# Nanobody Swaps Against a Bacterial Nucleotidyltransferase Domain: Questions and Predictions

The target is a nucleotidyltransferase domain-containing protein from Bacteria, and the binder is a nanobody. Residues are numbered sequentially along each chain.

Target sequence: MLNGIVEILKKYLDPERIILFGSRTKENFYKNADFDIAVDNKKVDIRKKRKIMEAIEEVAGLYSCDLVFLGSVEKDFRNIILNTGKVIYERGRKG

Starting binder, the first current lead: QVQLVESGGGVVQAGGSLRLSCAASGSIFSGHIHAWYRQAPGNVRRLVAAILRRSGRTNYEDSVRGRFTISRDNAENTVSLQMNSLKPEDTAIYYCNVMWISPEDNESKNSWGQGTQVTVSS

Predicted starting complex, target first:
């Protein structure tokens, strides 16, 4: 499942990093757990984001995914995600 | 719409403790990060503590690490800041904040409370 999301994000966005900063836990069984995922990119237009999210939904099944664009969020928000999240993909070199 | 209401501010002697609470009205489930900021007189508003909604991981300003604890009560939909070993330099207006991304326009948003005064006397 996460591998499928990573491949979709690579295809549409070619990000430098993909960061997981929220995920399902067993302790949250009564809530359908969601994934909060961030990419380095600046935001894209709403139509492109819809295409990306539709592709993610096909591989995520019943789970929902929120996608955050670190290039377009305020500094504190970006730094909190970077300090607390888990890098799940990084392009082999930054560049 | 999301509204945030802080409580728990007041006047306390140095070394004392206060617990701030932030209650959300409306649906706040779309928030990614809950945070407390503070603004001392003559200074800009600065991040004090943050907690991620899903993971529960926390981030603290260095000057409060070990003294302040941010927590979220999922059952009550509240975020709290336990402030121990208070010092006069902790005197500020404390603001509750939620950071979220609007699904409609993909824009980052912040929701702010009105602020609650904390005054630490020596």
């Amino acid at each position: 499942m996460l591998n499928g999301i990573v491949e979709i994000l690579k295809k549409y966005l070619d990000p430098e990093r993909i960061i997981l900063f929220g995920s399902r836990t067993k302790e949250n069984f009564y809530k359908n757990a969601d994934f909060d995922i961030a990419v380095d990119n600046k935001k894209v237009d709403i139509r492109k984001k819809r295409k990306i999210m539709e592709a993610i939904e096909e591989v995520a099944g019943l789970y929902s995914c929120d996608l955050v664009f670190l290039g377009s969020v305020e500094k504190d928000f970006r730094n909190i995600i970077l300090n607390t999240g888990k890098v799940i993909y990084e392009r082999g070199r930054k560049g | 719409q999301v509204q945030l209401v802080e409580s728990g501010g007041g006047v306390v002697q140095a070394g004392g403790s206060l617990r701030l609470s932030c209650a959300a009205s409306g649906s706040i489930f779309s928030g990614h990060i809950h945070a407390w900021y503070r603004q001392a007189p003559g200074n800009v508003r600065r991040l004090v503590a943050a907690i991620l909604r899903r993971s529960g991981r926390t981030n603290y300003e260095d000057s409060v690490r070990g003294r302040f604890t941010i927590s979220r009560d999922n059952a009550e939909n509240t975020v709290s800041l336990q402030m121990n070993s208070l010092k006069p330099e902790d005197t500020a207006i404390y603001y509750c904040n939620v950071m979220w991304i609007s699904p409609e326009d993909n824009e980052s948003k912040n929701s702010w409370g009105q602020g609650t005064q904390v005054t630490v006397s020596s």

Every structure and every effect on binding given here is the output of a structure prediction model; none was measured in a laboratory.

1. Might the L52Y variant, changed in the binder's CDR2, be expected to bind the target more poorly?
Prediction: Yes, far poorer binding is expected, and the current lead stays. In the lead, the binder's Leu52 nestles against the target's Phe21, on a strand, and Thr84, in a helix. With Tyr52 the model settles on no dependable placement, so no new contacts can be read. A likely reason is size: Tyr is much bulkier than Leu, and this spot may lack room for it.

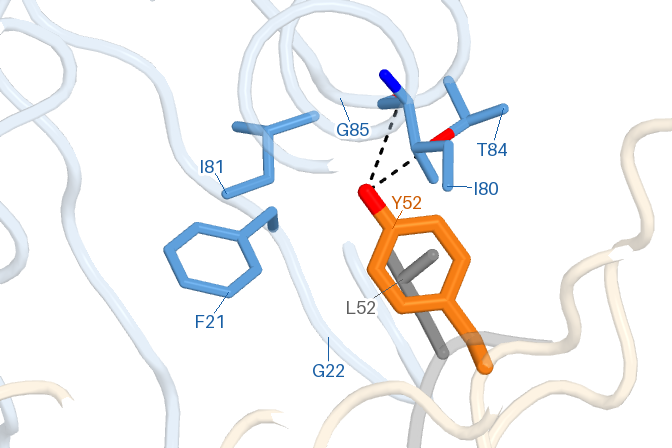
Close-up of L52Y near the target's Phe21, Ile80 and Thr84, with the old side chain in gray, the new one in orange and the target's residues in blue. Dashes in these pictures mark polar contacts in a single prediction; some don't hold up in repeat predictions, and the text doesn't count them.

2. We would like to know, if possible, whether the L52R + P103Y variant, which pairs a CDR2 swap with one in CDR3, should be considered a downgrade from the current lead.
Prediction: Yes, a large downgrade, so neither swap is kept. Leu52 of the binder again gives up its place against the target's Phe21 and Thr84, while the binder's Pro103 had only grazed the target's Ile46. The model finds no trustworthy pose for the pair. Arg is long and charged, which probably suits a nonpolar contact badly, but the round cannot separate its effect from that of Tyr103.

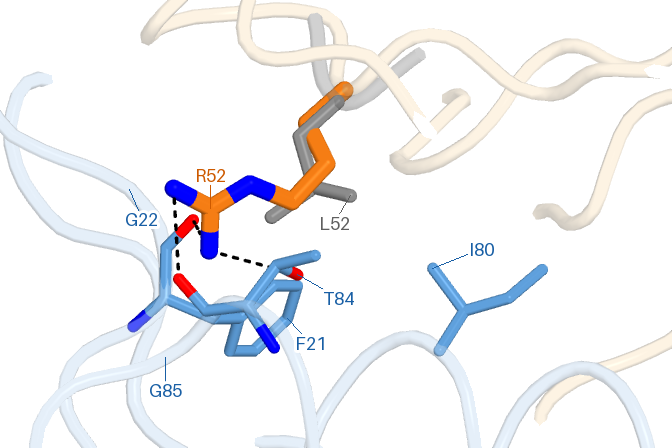
Close-up of L52R near the target's Phe21, Ile80 and Thr84.

3. If you tried R53N + N110R in the binder, one swap in CDR2 and one late in CDR3, what outcome for binding would you anticipate?
Prediction: Essentially no change is expected, and the current lead stays. Residue 53 has no lasting target contact as Arg or as Asn. At position 110, Asn hydrogen-bonds to the target's Glu74, and Arg forms a salt bridge with the same residue. That is sensible pairing of opposite charges, but the binder's Asn106 loses its contacts with the target's Lys49, which may offset it.

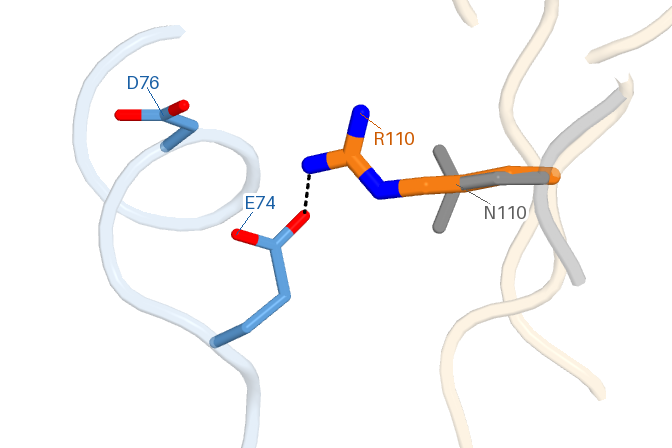
Close-up of N110R near the target's Glu74 and Asp76, with the old binder laid onto the new pose.

4. Might the N106G variant, changed in CDR3, be expected to bind the target more poorly?
Prediction: No; binding should be similar, and the current lead stays. The binder's Asn106 hydrogen-bonds to the target's Lys49 and rests against it. Gly has no side chain to do either, and its steady contact disappears. Elsewhere, the binder's Ser108 now reaches the target's Phe77. The Lys49 contact therefore seems to add little by itself in this lead.

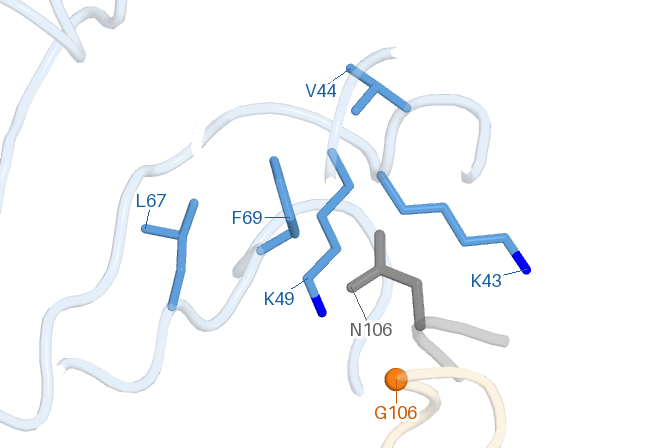
Close-up of N106G near the target's Lys43, Val44 and Lys49.

5. We would like to know, if possible, whether the M99R + N110S variant, with both swaps in CDR3, should be considered a downgrade from the current lead.
Prediction: Yes, a downgrade, so the current lead stays. The binder's Met99 sits on the target's Phe77 and Ile80, two nonpolar helix residues. Arg99 keeps Phe77, loses Ile80 and forms a salt bridge with the target's Glu74, while Ser110 only grazes that Glu. The binder's His32 also leaves Phe77. A charged side chain probably fits this greasy patch less well, though the two swaps were not tested apart.

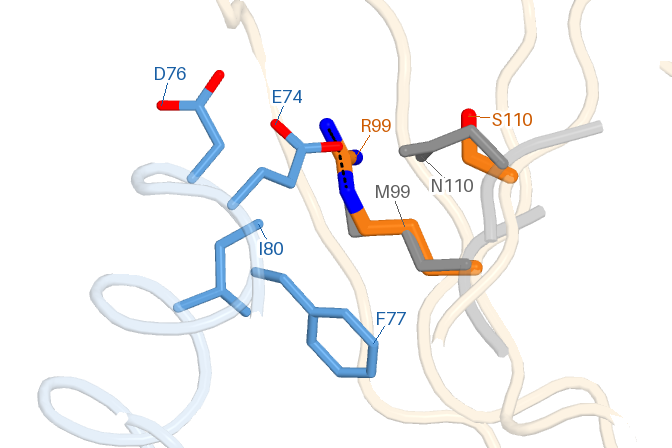
Close-up of M99R and N110S near the target's Glu74, Phe77 and Ile80.

6. If you tried I33A + S55N in the binder, the first in CDR1 and the second in CDR2, what outcome for binding would you anticipate?
Prediction: A decline is expected, and the current lead stays. The binder's Ile33 covers the target's Phe77 and Ile80, whereas Ala33 only brushes Phe77. Asn55 adds a hydrogen bond to the backbone of the target's Phe21, and His32 gains one to the target's Asp66. Those polar gains do not rescue the pair. The likeliest reason is that Ala is too small to fill Ile's place, but the pairing leaves some doubt.

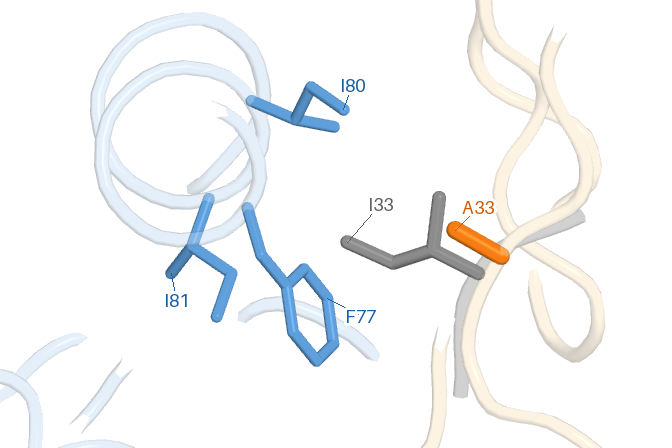
Close-up of I33A near the target's Phe77, Ile80 and Ile81.

7. Might the R54M variant, changed in CDR2, be expected to bind the target more poorly?
Prediction: No; binding should be similar, and the current lead stays. The binder's Arg54 forms salt bridges with the target's Asp34 and Asp36. Met54 cannot, being uncharged, yet it still lies against both and against the target's Gly22 and Ser23. Meanwhile the neighboring Arg53 of the binder picks up a salt bridge with Asp36. That substitute positive charge may be why the loss costs so little.

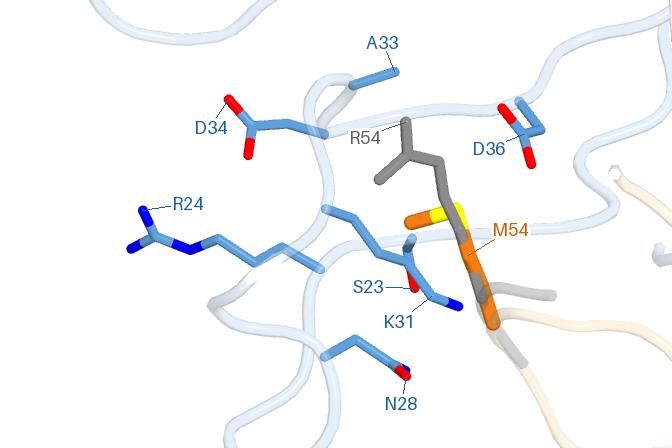
Close-up of R54M near the target's Ser23, Asp34 and Asp36.

8. We would like to know, if possible, whether the E104L + N110S variant, with both swaps in CDR3, should be considered a downgrade from the current lead.
Prediction: No, essentially a lateral move, and the current lead stays. The binder's Glu104 had only skimmed the target's Ile46, and Leu104 has no lasting contact. Ser110 keeps the hydrogen bond to the target's Glu74 that Asn110 made. The binder's Ser108 adds one to Glu74's backbone, while the binder's Glu107 no longer rests on the target's Lys43. Ser is small but polar, which is probably enough to preserve the link at position 110.

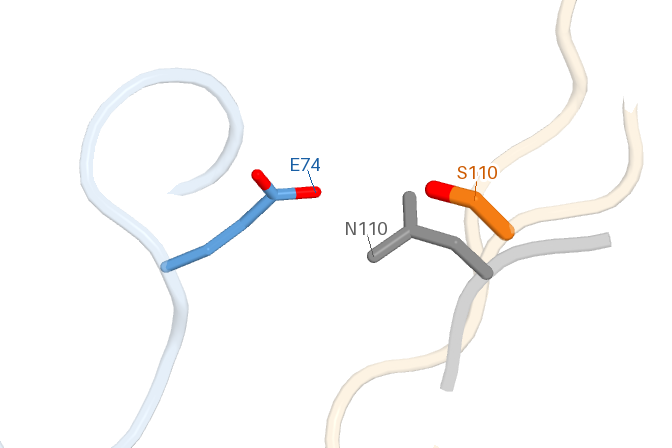
Close-up of N110S near the target's Glu74.

9. If you tried S108P in the binder, again in CDR3, what outcome for binding would you anticipate?
Prediction: A decline is expected, so the current lead stays. Both the old Ser108 and the new Pro108 lie against the target's Val73, in a loop. The one recorded loss is the binder's Glu107 resting on the target's Lys43, and round 8 lost the same contact without a drop. The contacts therefore do not explain the result. Pro's rigid ring may disturb the shape of the loop, but that is only an inference.

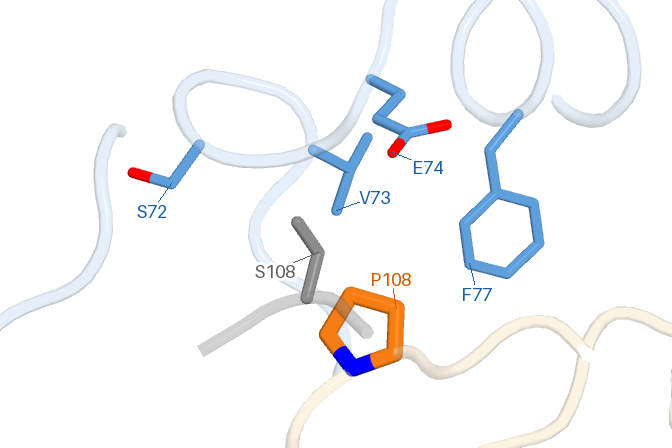
Close-up of S108P near the target's Val73, Glu74 and Phe77.

10. Might the I101T variant, changed in CDR3, be expected to bind the target more poorly?
Prediction: No; binding should be similar, and the current lead stays. The binder's Ile101 rests on the target's Phe77. Thr101, smaller and more polar, gives that up and merely touches the target's Val68, while the binder's His32 moves onto Val68. Position 101 apparently does not depend on a large nonpolar side chain.

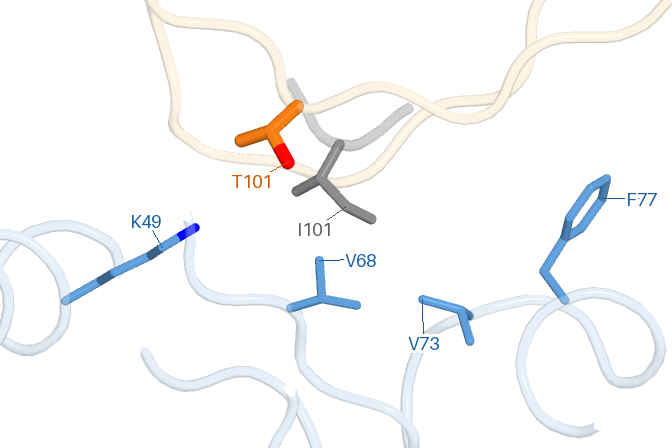
Close-up of I101T near the target's Val68, Val73 and Phe77.

11. We would like to know, if possible, whether the M99L variant, a single swap in CDR3, should be considered a downgrade from the current lead.
Prediction: Yes, a downgrade, and the current lead stays. Leu99 remains on the target's Phe77 but loses Ile80, which Met99 also touched. The binder's His32 and Ile101 leave Phe77 as well, while Asn97 arrives there and Ile33 reaches the target's Ile81. Both side chains are nonpolar, so greasiness alone is not enough; Met's longer, unbranched shape may simply fit better.

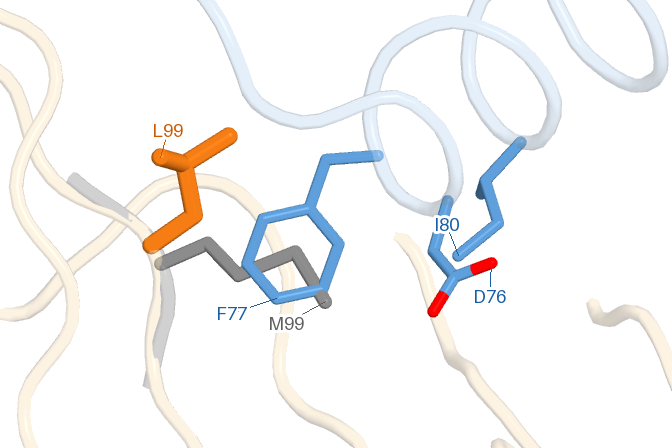
Close-up of M99L near the target's Asp76, Phe77 and Ile80.

12. If you tried S108Q in the binder, at the CDR3 position visited in round 9, what outcome for binding would you anticipate?
Prediction: An improvement is expected, and S108Q joins the current lead. Ser108 touches only the target's Val73. Gln108 rests on Val73, Glu74 and Phe77, and its side chain hydrogen-bonds to both the side chain and the backbone of Glu74. The binder's Met99 loses Ile80 and Glu107 loses its packing on Lys43, yet the balance is favorable. Gln is longer than Ser and still polar, which probably lets it do more here.

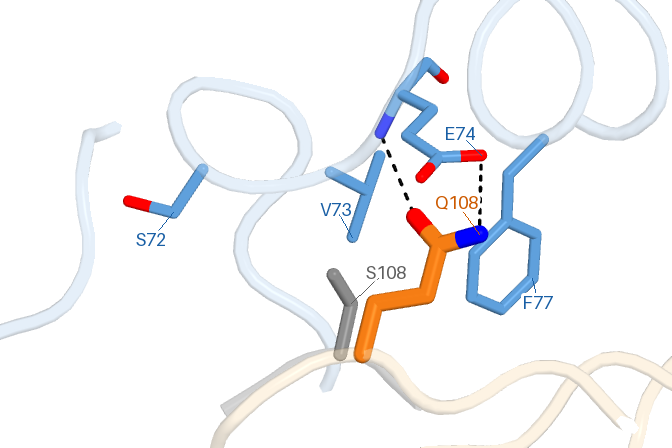
Close-up of S108Q near the target's Val73, Glu74 and Phe77.

13. Might the E104Y + Q108G variant, with both swaps in CDR3 of the new lead, be expected to bind the target more poorly?
Prediction: Yes, poorer binding is expected, so Gln108 stays. Position 104 has no steady contact before or after. Gly108 loses all of Gln108's side-chain contacts with the target's Val73, Glu74 and Phe77, keeping just a backbone-to-backbone hydrogen bond with the target's Ser72. Met99 regains Ile80, and the backbone of the binder's Asp105 bonds to Lys43. Losing the Gln side chain is the likely cause, though Tyr104 was not tested alone.

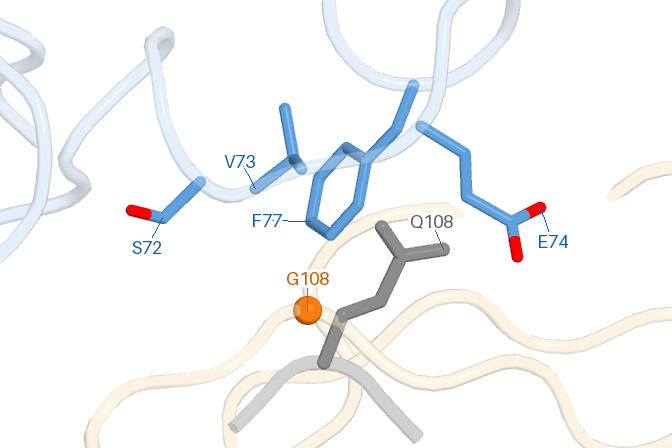
Close-up of Q108G near the target's Ser72, Val73, Glu74 and Phe77.

14. We would like to know, if possible, whether the I33L + L52I variant, which swaps similar residues in CDR1 and CDR2, should be considered a downgrade from the current lead.
Prediction: Yes, a downgrade, and the current lead stays. Leu33 still covers the target's Phe77 and Ile80, and Ile52 still meets Phe21 and Thr84. The binder's Arg54 loses its salt bridge with Asp34, while Asn106 gains a hydrogen bond to the backbone of the target's Val44. These contacts do not settle the matter. Leu and Ile are equal in size but branch differently, so a subtler misfit is possible at either position.

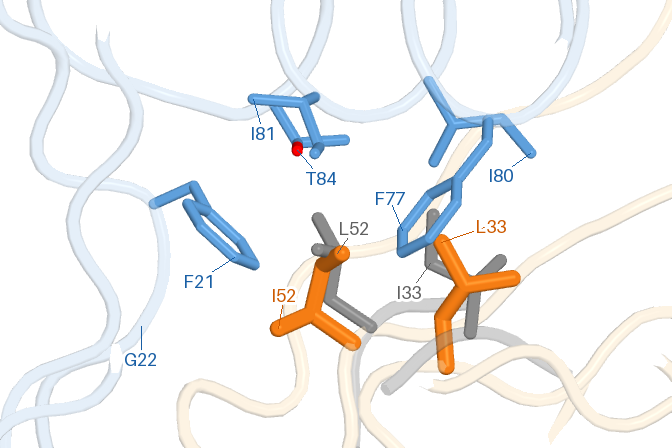
Close-up of I33L and L52I near the target's Phe21, Phe77, Ile80 and Thr84.

15. If you tried P103Q in the binder, in CDR3, what outcome for binding would you anticipate?
Prediction: An improvement is expected, and P103Q joins the current lead. Pro103 has no steady contact in this lead. Gln103 lies against the target's Asp66, and its side chain hydrogen-bonds to Lys49 and to the backbone of Leu67; its own backbone also bonds to Lys49. The binder's His32 gains a hydrogen bond to Asp66, while Arg54 loses a salt bridge there. Gln's polar side chain probably suits this polar stretch better than Pro's.

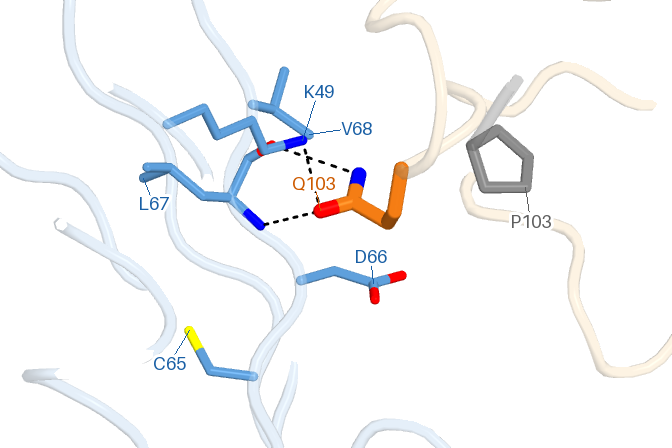
Close-up of P103Q near the target's Lys49, Asp66 and Leu67.

16. Might the R57K + I101S variant, with one swap in CDR2 and one in CDR3, be expected to bind the target more poorly?
Prediction: No; it should bind better, and both swaps join the current lead. Lys57 stays against the target's Thr84, as Arg57 did, and keeps the positive charge. Ser101 holds on to Val68 but gives up Val73 and Phe77, which Ile101 had touched, while the binder's Gln108 now rests on Val73. The contacts do not explain the gain, and neither swap can claim it alone.

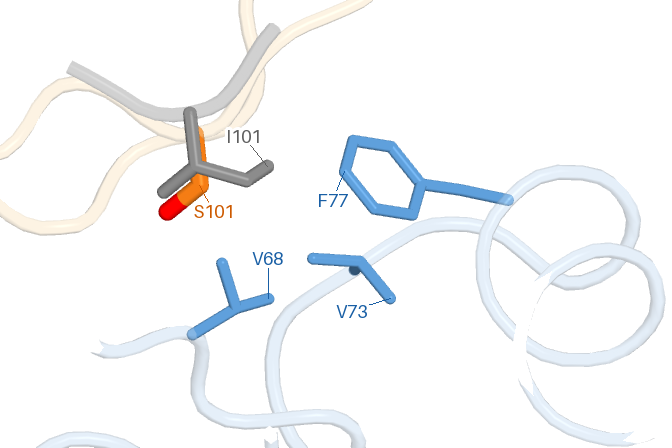
Close-up of I101S near the target's Val68, Val73 and Phe77.

The last lead is the best design overall, carrying S108Q, P103Q, R57K and I101S. It is predicted to bind far better than the starting binder, with a confidently modelled interface.

Final binder: QVQLVESGGGVVQAGGSLRLSCAASGSIFSGHIHAWYRQAPGNVRRLVAAILRRSGKTNYEDSVRGRFTISRDNAENTVSLQMNSLKPEDTAIYYCNVMWSSQEDNEQKNSWGQGTQVTVSS

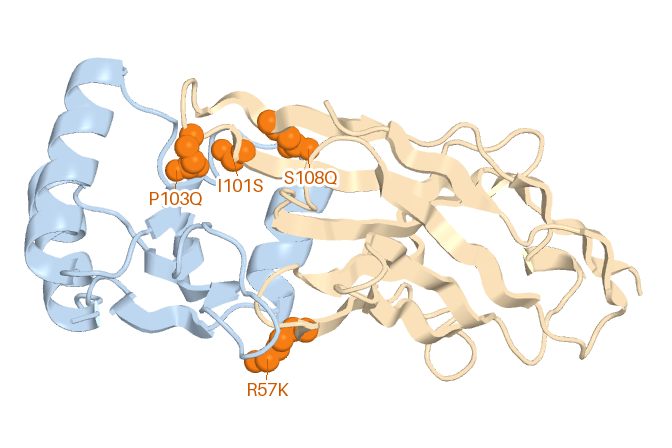
The whole final complex, with the target in pale blue, the binder in pale orange and the side chains that differ from the start as orange spheres.

What this target wants from a binder

The predictions favor a nonpolar center with polar contacts around it. At the center, keep Ile33, Leu52 and Met99 of the binder facing the target's Phe21, Phe77, Ile80 and Thr84. Avoid Tyr at 52, and be wary of Arg there. Leu at 99 is disfavored, and Arg probably is too. Ala or Leu at 33 and Ile at 52 fared worse only in pairs, so those warnings are softer.

Around that center, the predictions favor long, uncharged polar side chains at two CDR3 positions: Gln108 for the target's Glu74, and Gln103 for the stretch around Lys49, Asp66 and Leu67. Pro at 108 is best avoided, and Gly there looks poor as well.

Other positions are more forgiving. Residue 54 tolerates Met in place of Arg, and residue 106 tolerates Gly, at least in the starting binder. Residue 101 accepts Thr, and Ser there came with a gain shared with Lys57. Residue 110 kept its link to Glu74 as Arg and, in one of two pairings, as Ser. A new contact is no guarantee: several rounds gained hydrogen bonds or salt bridges without any predicted benefit.